Researcher: The target is an Arm DNA-binding domain-containing protein from Alcaligenaceae: MARIITPLTDLECRRSKLSDGKARLFDGGGLYLQLNKSGSKIWHLRFKQLNGKDSTISLGPYPDISLANARAQREEIKLLLAQNRDPIVERELLKQAAITPL

The starting binder is a nanobody: EVQLQESGGGLVQAGGSLRLSCAASGSIASYFRLGWYRQAPGKQREVVAVILLLGTTSYVDSVKGRFTISRDNAKNTVYLQMNSLKPEDTAVYYCNVKDIFGSGKEEWGKGTLVTVSS

Co-folded model of the target and the binder:
């Protein structure tokens, strides 16, 4: 039987605390909300890069970045990967250009 | 980097409409995330609307069906069409651009005040 992740609700994002016993709240599709000891809540997206490497990026803090906004970013990143564009590779190329003077 | 300037704010009666504009000093075509945020007095800033590089949009629930975000890359401008305005929409509205590719740069405008009277 395939394991299914129940999508989050905004109430869960708003009310959940690290003291509830979970450090990460999963929405599915690689999206999760990281609960920190400081009380901050940070969206992360785990995805497989085009070269097969697993990566995680931060999408920003809740509630500045809402559940709906985080989901939209996940879907767009999936579309970029389907178009053979990898946000991690793009970021690494720009970082290399900034470090390597011509 | 780009500089952002909002315009179009002001005083409007409930039920009215406003269109906010965010003019960029340079190209916005490659930014992954363009958005409108708002901050009401005594409250935390919240995202209102986002438009992504490939055109995906998202809205906070309280404005769905009333607000529309759009981008005009030729004019380097982001818009927020606000219809059926309510007093609870009163806030300073900020334009934001973010590129999660490369440097991950984020730029903010200075904000424009929208006041909705009952």
């Amino acid at each position: 039987m395939a394991r299914i992740i129940t999508p989050l609700t905004d109430l869960e994002c708003r009310r959940s605390k690290l003291s509830d016993g979970k450090a990460r709240l999963f929405d599915g599709g690689g999206l999760y909300l990281q609960l920190n000891k400081s009380g901050s809540k940070i969206w992360h997206l785990r995805f497989k890069q085009l070269n097969g490497k697993d990566s995680t990026i931060s999408l920003g803090p809740y509630p500045d970045i809402s559940l709906a906004n985080a989901r939209a970013q996940r879907e767009e990143i999936k579309l970029l990967l389907a178009q053979n564009r990898d946000p991690i590779v793009e970021r690494e190329l720009l970082k290399q250009a900034a470090i390597t003077p011509l | 980097e780009v500089q952002l300037q909002e315009s179009g704010g002001g005083l409007v009666q409930a039920g009215g409409s406003l269109r906010l504009s965010c003019a960029a000093s340079g190209s916005i075509a490659s930014y992954f995330r363009l958005g409108w945020y708002r901050q009401a007095p005594g409250k935390q800033r919240e995202v209102v609307a986002v438009i992504l590089l490939l055109g995906t949009t998202s809205y906070v629930d309280s404005v769905k069906g009333r607000f529309t975000i759009s981008r005009d890359n030729a004019k380097n401008t982001v818009y927020l069409q606000m219809n059926s305005l309510k007093p609870e929409d009163t806030a300073v509205y900020y334009c934001n651009v973010k590129d999660i590719f490369g440097s991950g740069k984020e730029e903010w405008g200075k904000g424009t005040l929208v006041t909705v009277s009952s």

Where do they meet?

Modeller: Mostly along target helices. Numbering each chain sequentially, without an antibody scheme, the binder's CDR1 residue F32 rests against target Q73, E76 and I77. In CDR2, L52 covers target A72, Q73 and E76, while T56 and the L54 backbone hydrogen-bond to E76. In CDR3, F101 meets target P87. Every structure and binding outcome here is computed, with nothing measured.

Researcher: What do L52→I, I100→L and F101→A do to the binder?

Modeller: This mutant is a far poorer predicted binder, with no reliable placement on the target. Alanine removes the ring that meets target P87, and isoleucine branches differently beside A72. Either could spoil the packing, but their effects are not separated.

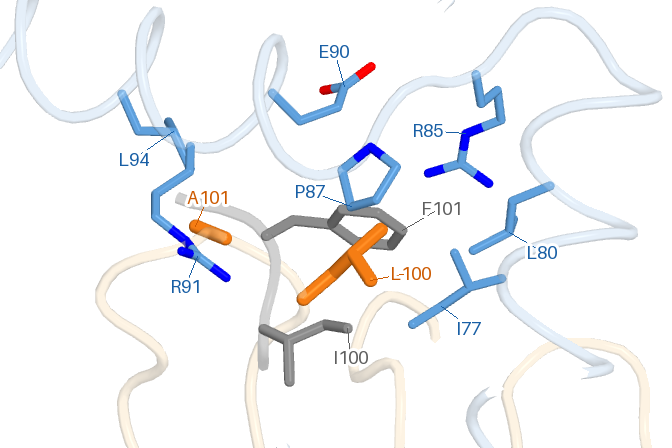
I100→L and F101→A on the earlier pose near target I77 and P87, with old side chains gray, new ones orange and target residues blue. Dashes in these pictures mark polar contacts in a single prediction; only those that persist from model to model count as bonds in the text.

Researcher: And F32→Y alone?

Modeller: It is expected to be a much weaker binder than the start, and its pose is uncertain. Tyrosine adds only a hydroxyl, which may lack room or a partner where the ring meets target Q73, E76 and I77.

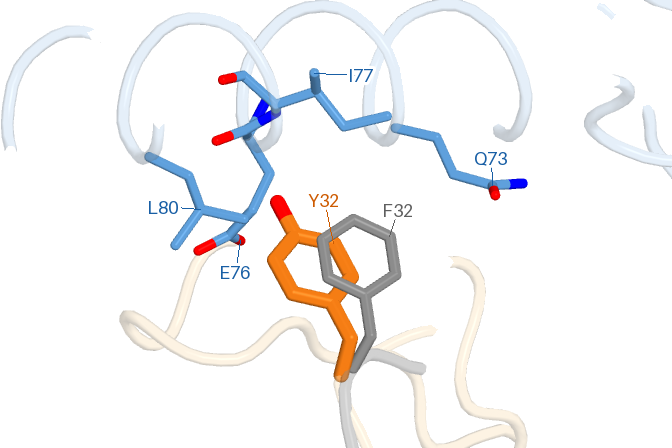
F32→Y on the earlier pose, beside target Q73, E76 and I77.

Researcher: What about R33→N with F101→L?

Modeller: That gives a far better predicted binder, now the best design so far. In CDR1, N33 gives up arginine's hydrogen bonds to target Q73 and the L59 backbone. L101 reaches target R91 as well as P87. Binder S30 also gains contact with R91, while binder S58 and the T56 backbone bond to target N69 and E76, respectively. Smaller side chains may let the nanobody settle differently, though neither edit earns the credit alone.

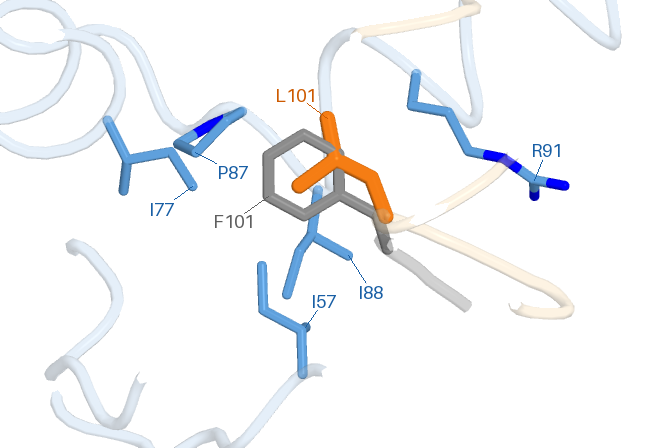
F101→L near target P87 and R91, with the old binder laid onto the new pose.

Researcher: Suppose we add S30→Q, S58→N and I100→T.

Modeller: The mutant is expected to be a stronger binder, so all three carry forward. In CDR2, N58 lies against target N69 and hydrogen-bonds to its backbone, where serine offered only a hydrogen bond. Q30 keeps target R91 and K95 but leaves L94, which binder L53 picks up. T100 still touches target L59, and the binder's G55 backbone gains a bond to E76. The added CDR2 contacts may explain the gain.

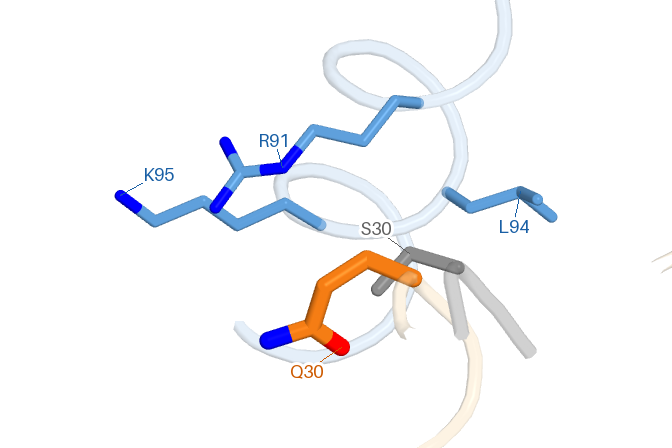
S30→Q beside target R91, L94 and K95.

Researcher: How does L101→R fare?

Modeller: It is a far poorer predicted binder than the best design so far, and finds no dependable pose. Leucine nestles against target P87, I88 and R91. Arginine probably suffers from bringing a positive charge to a largely nonpolar patch beside another arginine.

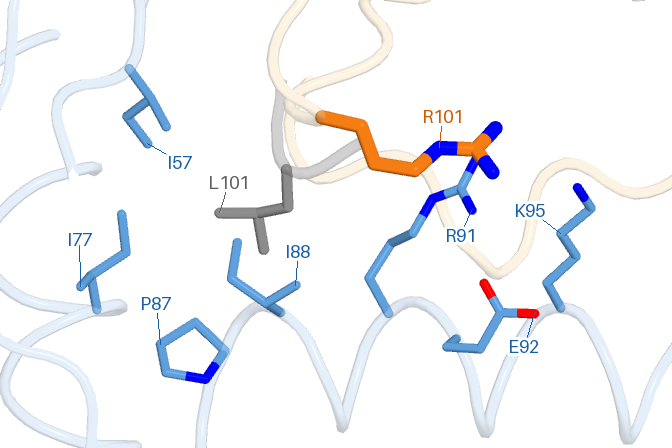
L101→R on the earlier pose, among target P87, I88 and R91.

Researcher: And N58→M with L101→Y?

Modeller: Expect a much weaker binder. Methionine touches target A68 and N69 but cannot supply asparagine's bond to the backbone. Tyrosine trades target I88 for I57, and binder F32 loses Q73 and E76, suggesting a disturbance that reaches CDR1.

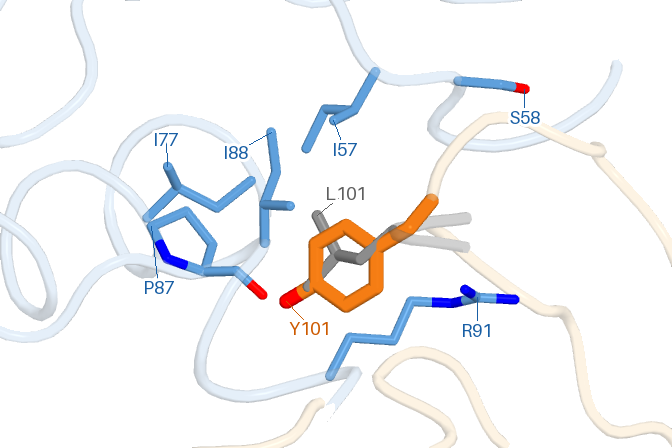
L101→Y near target I57, P87 and R91.

Researcher: What happens with S27→D and D99→F?

Modeller: They make a far poorer predicted binder, with no settled pose. S27 in CDR1 only grazes target A98, whereas D99 in CDR3 forms a salt bridge with R91. Losing that charge pair is the likelier cause.

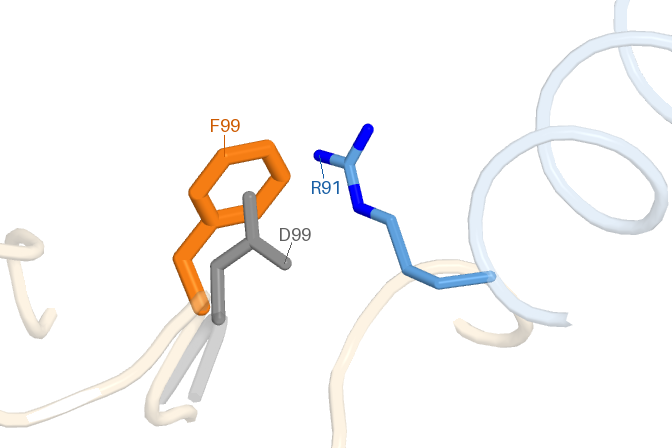
D99→F on the earlier pose, beside target R91.

Researcher: L54→D together with L101→F?

Modeller: This mutant is expected to be a far weaker binder and cannot be placed reliably. L54 lies against target E76, L79 and L80, so aspartate would replace hydrophobic packing with a negative charge near a glutamate. The ring at binder position 101 may also contribute.

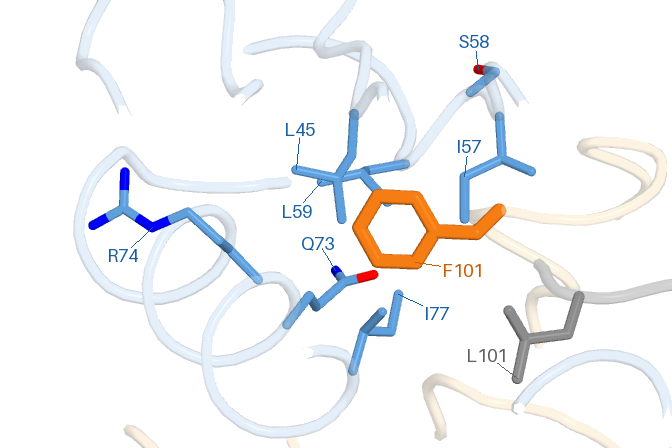
L101→F on the earlier pose, near target I57, L59 and I77.

Researcher: What does T56→G do?

Modeller: It yields a much poorer predicted binder. Glycine keeps the backbone bond to target E76, but threonine's side-chain bond and packing vanish, as does the bond from binder G55. The hydroxyl seems to help hold E76, and glycine may also loosen the loop.

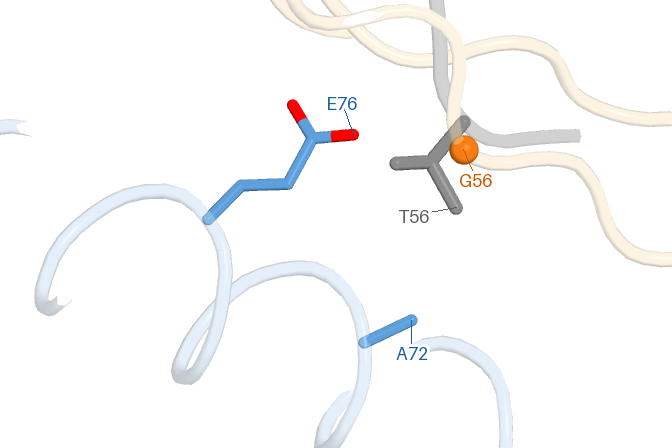
T56→G beside target A72 and E76.

Researcher: How about N58→W and T100→W?

Modeller: A far weaker binder is expected, with no convincing pose. N58 bonds to the target's N69 backbone and T100 sits against L59. Tryptophan may be too bulky for one or both places.

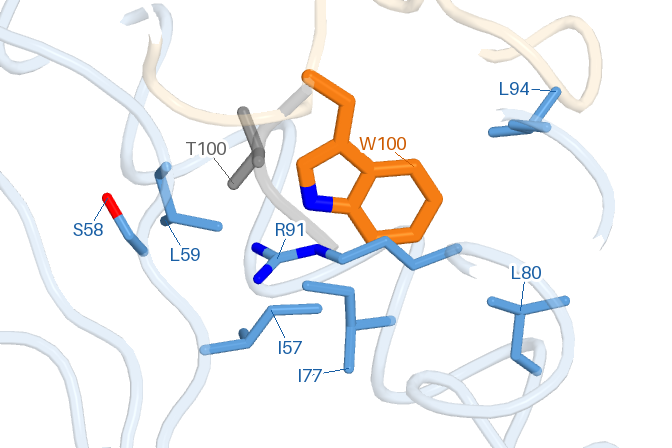
T100→W near target I57, L59 and I77.

Researcher: And K98→R, in CDR3?

Modeller: This is a better predicted binder and becomes the best design so far. Lysine touches target L59 and G60, while arginine keeps only G60, so its own contacts do not explain the gain. The benefit may be indirect, since binder N33 now hydrogen-bonds to target N69 and binder N58 reaches A68.

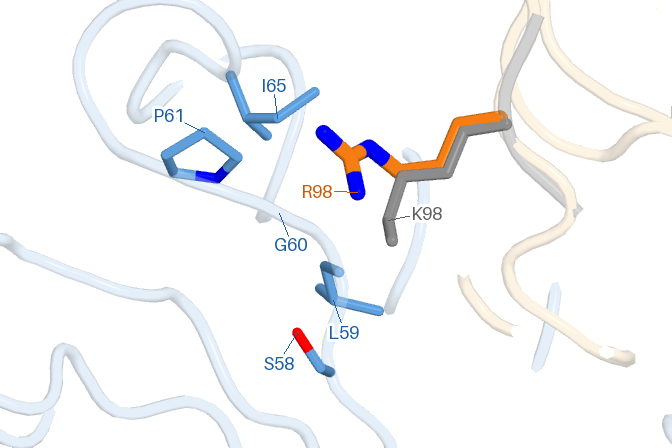
K98→R beside target L59, G60 and P61.

Researcher: From there, what about L54→Y and R98→V?

Modeller: The pair makes a far poorer predicted binder. Tyrosine gains a hydrogen bond to target E90 but loses L79, and the short valine hardly reaches G60. Binder L53 and N58 also lose their bonds to target E76 and N69, which the new bond apparently cannot offset.

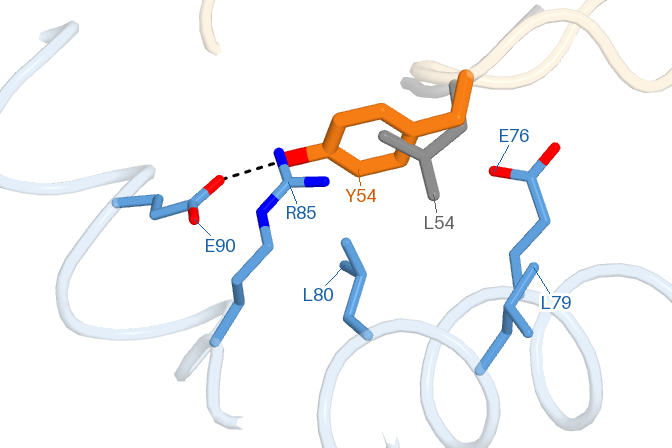
L54→Y among target E76, L79, L80 and E90.

Researcher: Consider Q30→G, R98→W and L101→F.

Modeller: That mutant is expected to be a much weaker binder. Tryptophan spreads over target L59, G60 and P61, and phenylalanine adds F47, I57 and I77. However, phenylalanine leaves target R91, and glycine only brushes R91 and K95. Broader aromatic packing may not repay a looser hold on that helix.

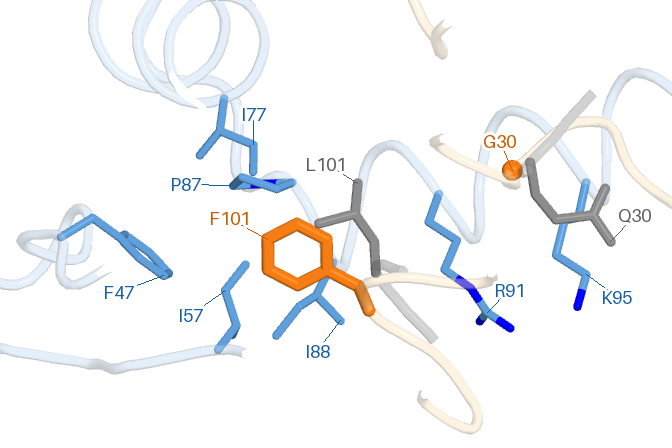
L101→F and Q30→G with target F47, P87, R91 and K95.

Researcher: What about D99→Y by itself?

Modeller: It is a much poorer predicted binder. The salt bridge to target R91 gives way to a glancing contact, and binder Q30 loses R91 too. As a lone edit, this supports the inference that the negative charge matters.

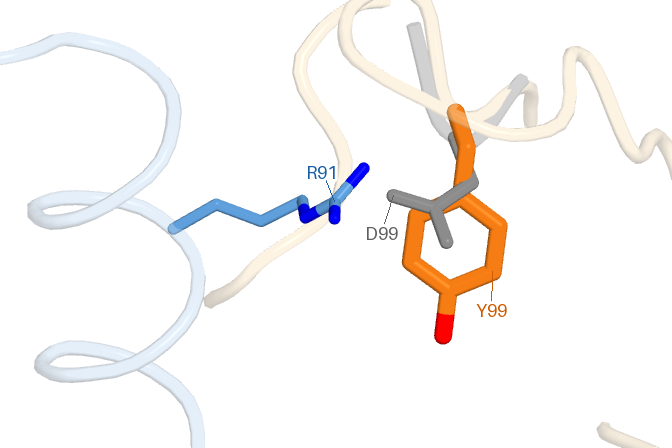
D99→Y beside target R91.

Researcher: And F32→I, L53→W and R98→L?

Modeller: Together they are expected to give a far weaker binder. I32 keeps target I77 but loses Q73, W53 moves from L94 to L80, P87 and R91, and L98 swaps G60 for I65. Binder G55 loses its bond to target E76, so the larger residue at 53 may be displacing CDR2, though no edit is isolated.

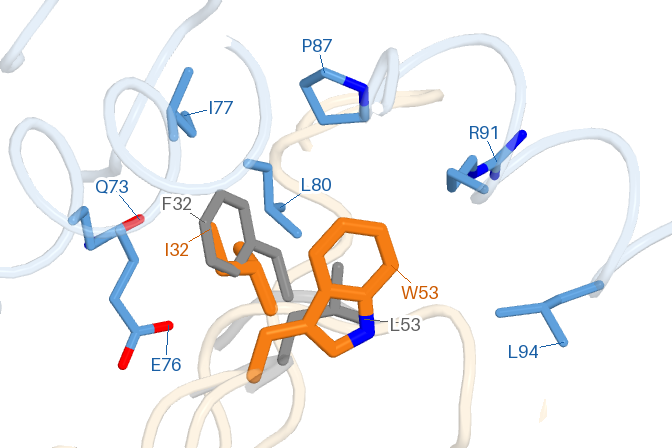
L53→W and F32→I with target Q73, I77, L80 and L94.

Researcher: How does L101→I compare?

Modeller: It is a poorer predicted binder, though not drastically so. Isoleucine meets the same target residues, P87, I88 and R91, while binder F32 shifts from Q73 to L80. The contacts explain little, but branching nearer the backbone may alter the fit.

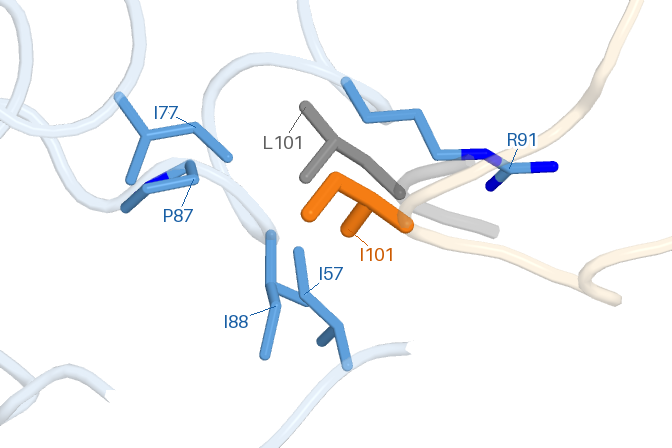
L101→I among target P87, I88 and R91.

Researcher: What of Q30→L with D99→T?

Modeller: The prediction is for a much weaker binder. Threonine makes no lasting target contact, and leucine touches target L94 in place of R91 and K95. Both positions let go of R91, which plausibly accounts for the loss.

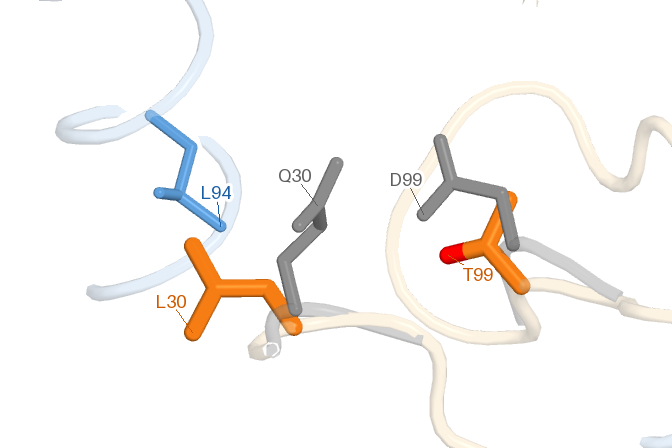
Q30→L and D99→T with target L94, the old binder laid onto the new pose.

Researcher: And L52→S with G102→R?

Modeller: This is a far poorer predicted binder whose placement is unresolved. Serine is probably too small to replace leucine against target A72, Q73 and E76. G102 in CDR3 skims target R91, so arginine there could add crowding and repulsion.

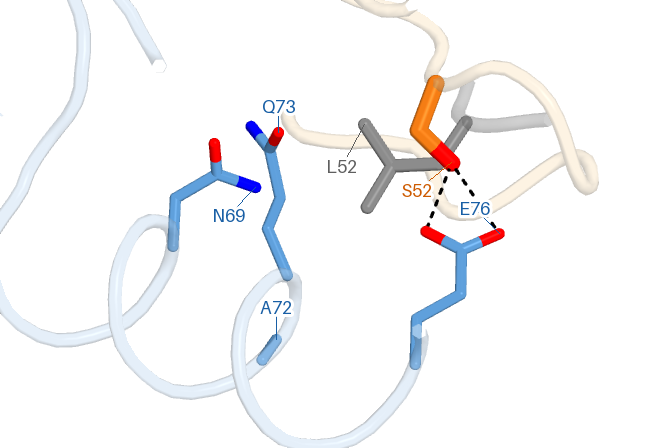
L52→S beside target A72, Q73 and E76.

Researcher: Which design comes out best overall?

Modeller: The one carrying S30→Q, R33→N, S58→N, K98→R, I100→T and F101→L. It is a far better predicted binder than the start, with a confidently modelled interface: EVQLQESGGGLVQAGGSLRLSCAASGSIAQYFNLGWYRQAPGKQREVVAVILLLGTTNYVDSVKGRFTISRDNAKNTVYLQMNSLKPEDTAVYYCNVRDTLGSGKEEWGKGTLVTVSS

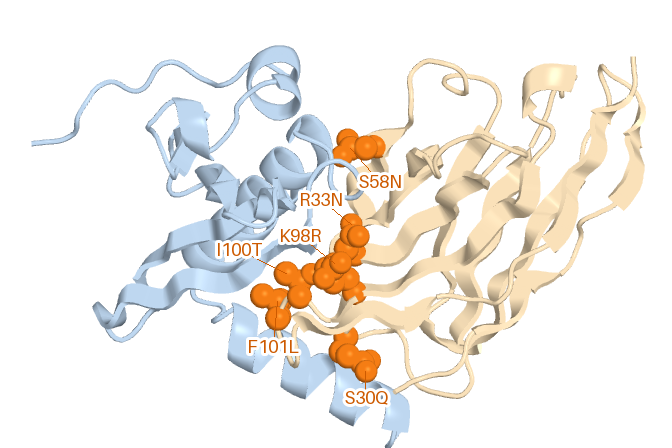
The final complex, with the target pale blue, the binder pale orange and side chains that differ from the start as orange spheres.

Researcher: So what does this target want from a binder?

Modeller: The predictions favor a CDR2 loop that surrounds target E76 with hydrogen bonds, from the backbone of binder residues 53 to 56 and the T56 side chain. Leucines at 52, 53 and 54 and phenylalanine at 32 provide the nearby packing, and asparagines at 33 and 58 bond to target N69.

In CDR3, they favor aspartate at 99 to pair with target R91, leucine at 101 against P87 and I88, and arginine over lysine at 98. They disfavor tyrosine at 32, glycine at 56, a positive charge at 101 and loss of the acid at 99. Every mutant that introduces an aromatic ring is a poorer predicted binder, although most carry other edits too, so avoid trading these polar contacts for extra bulk.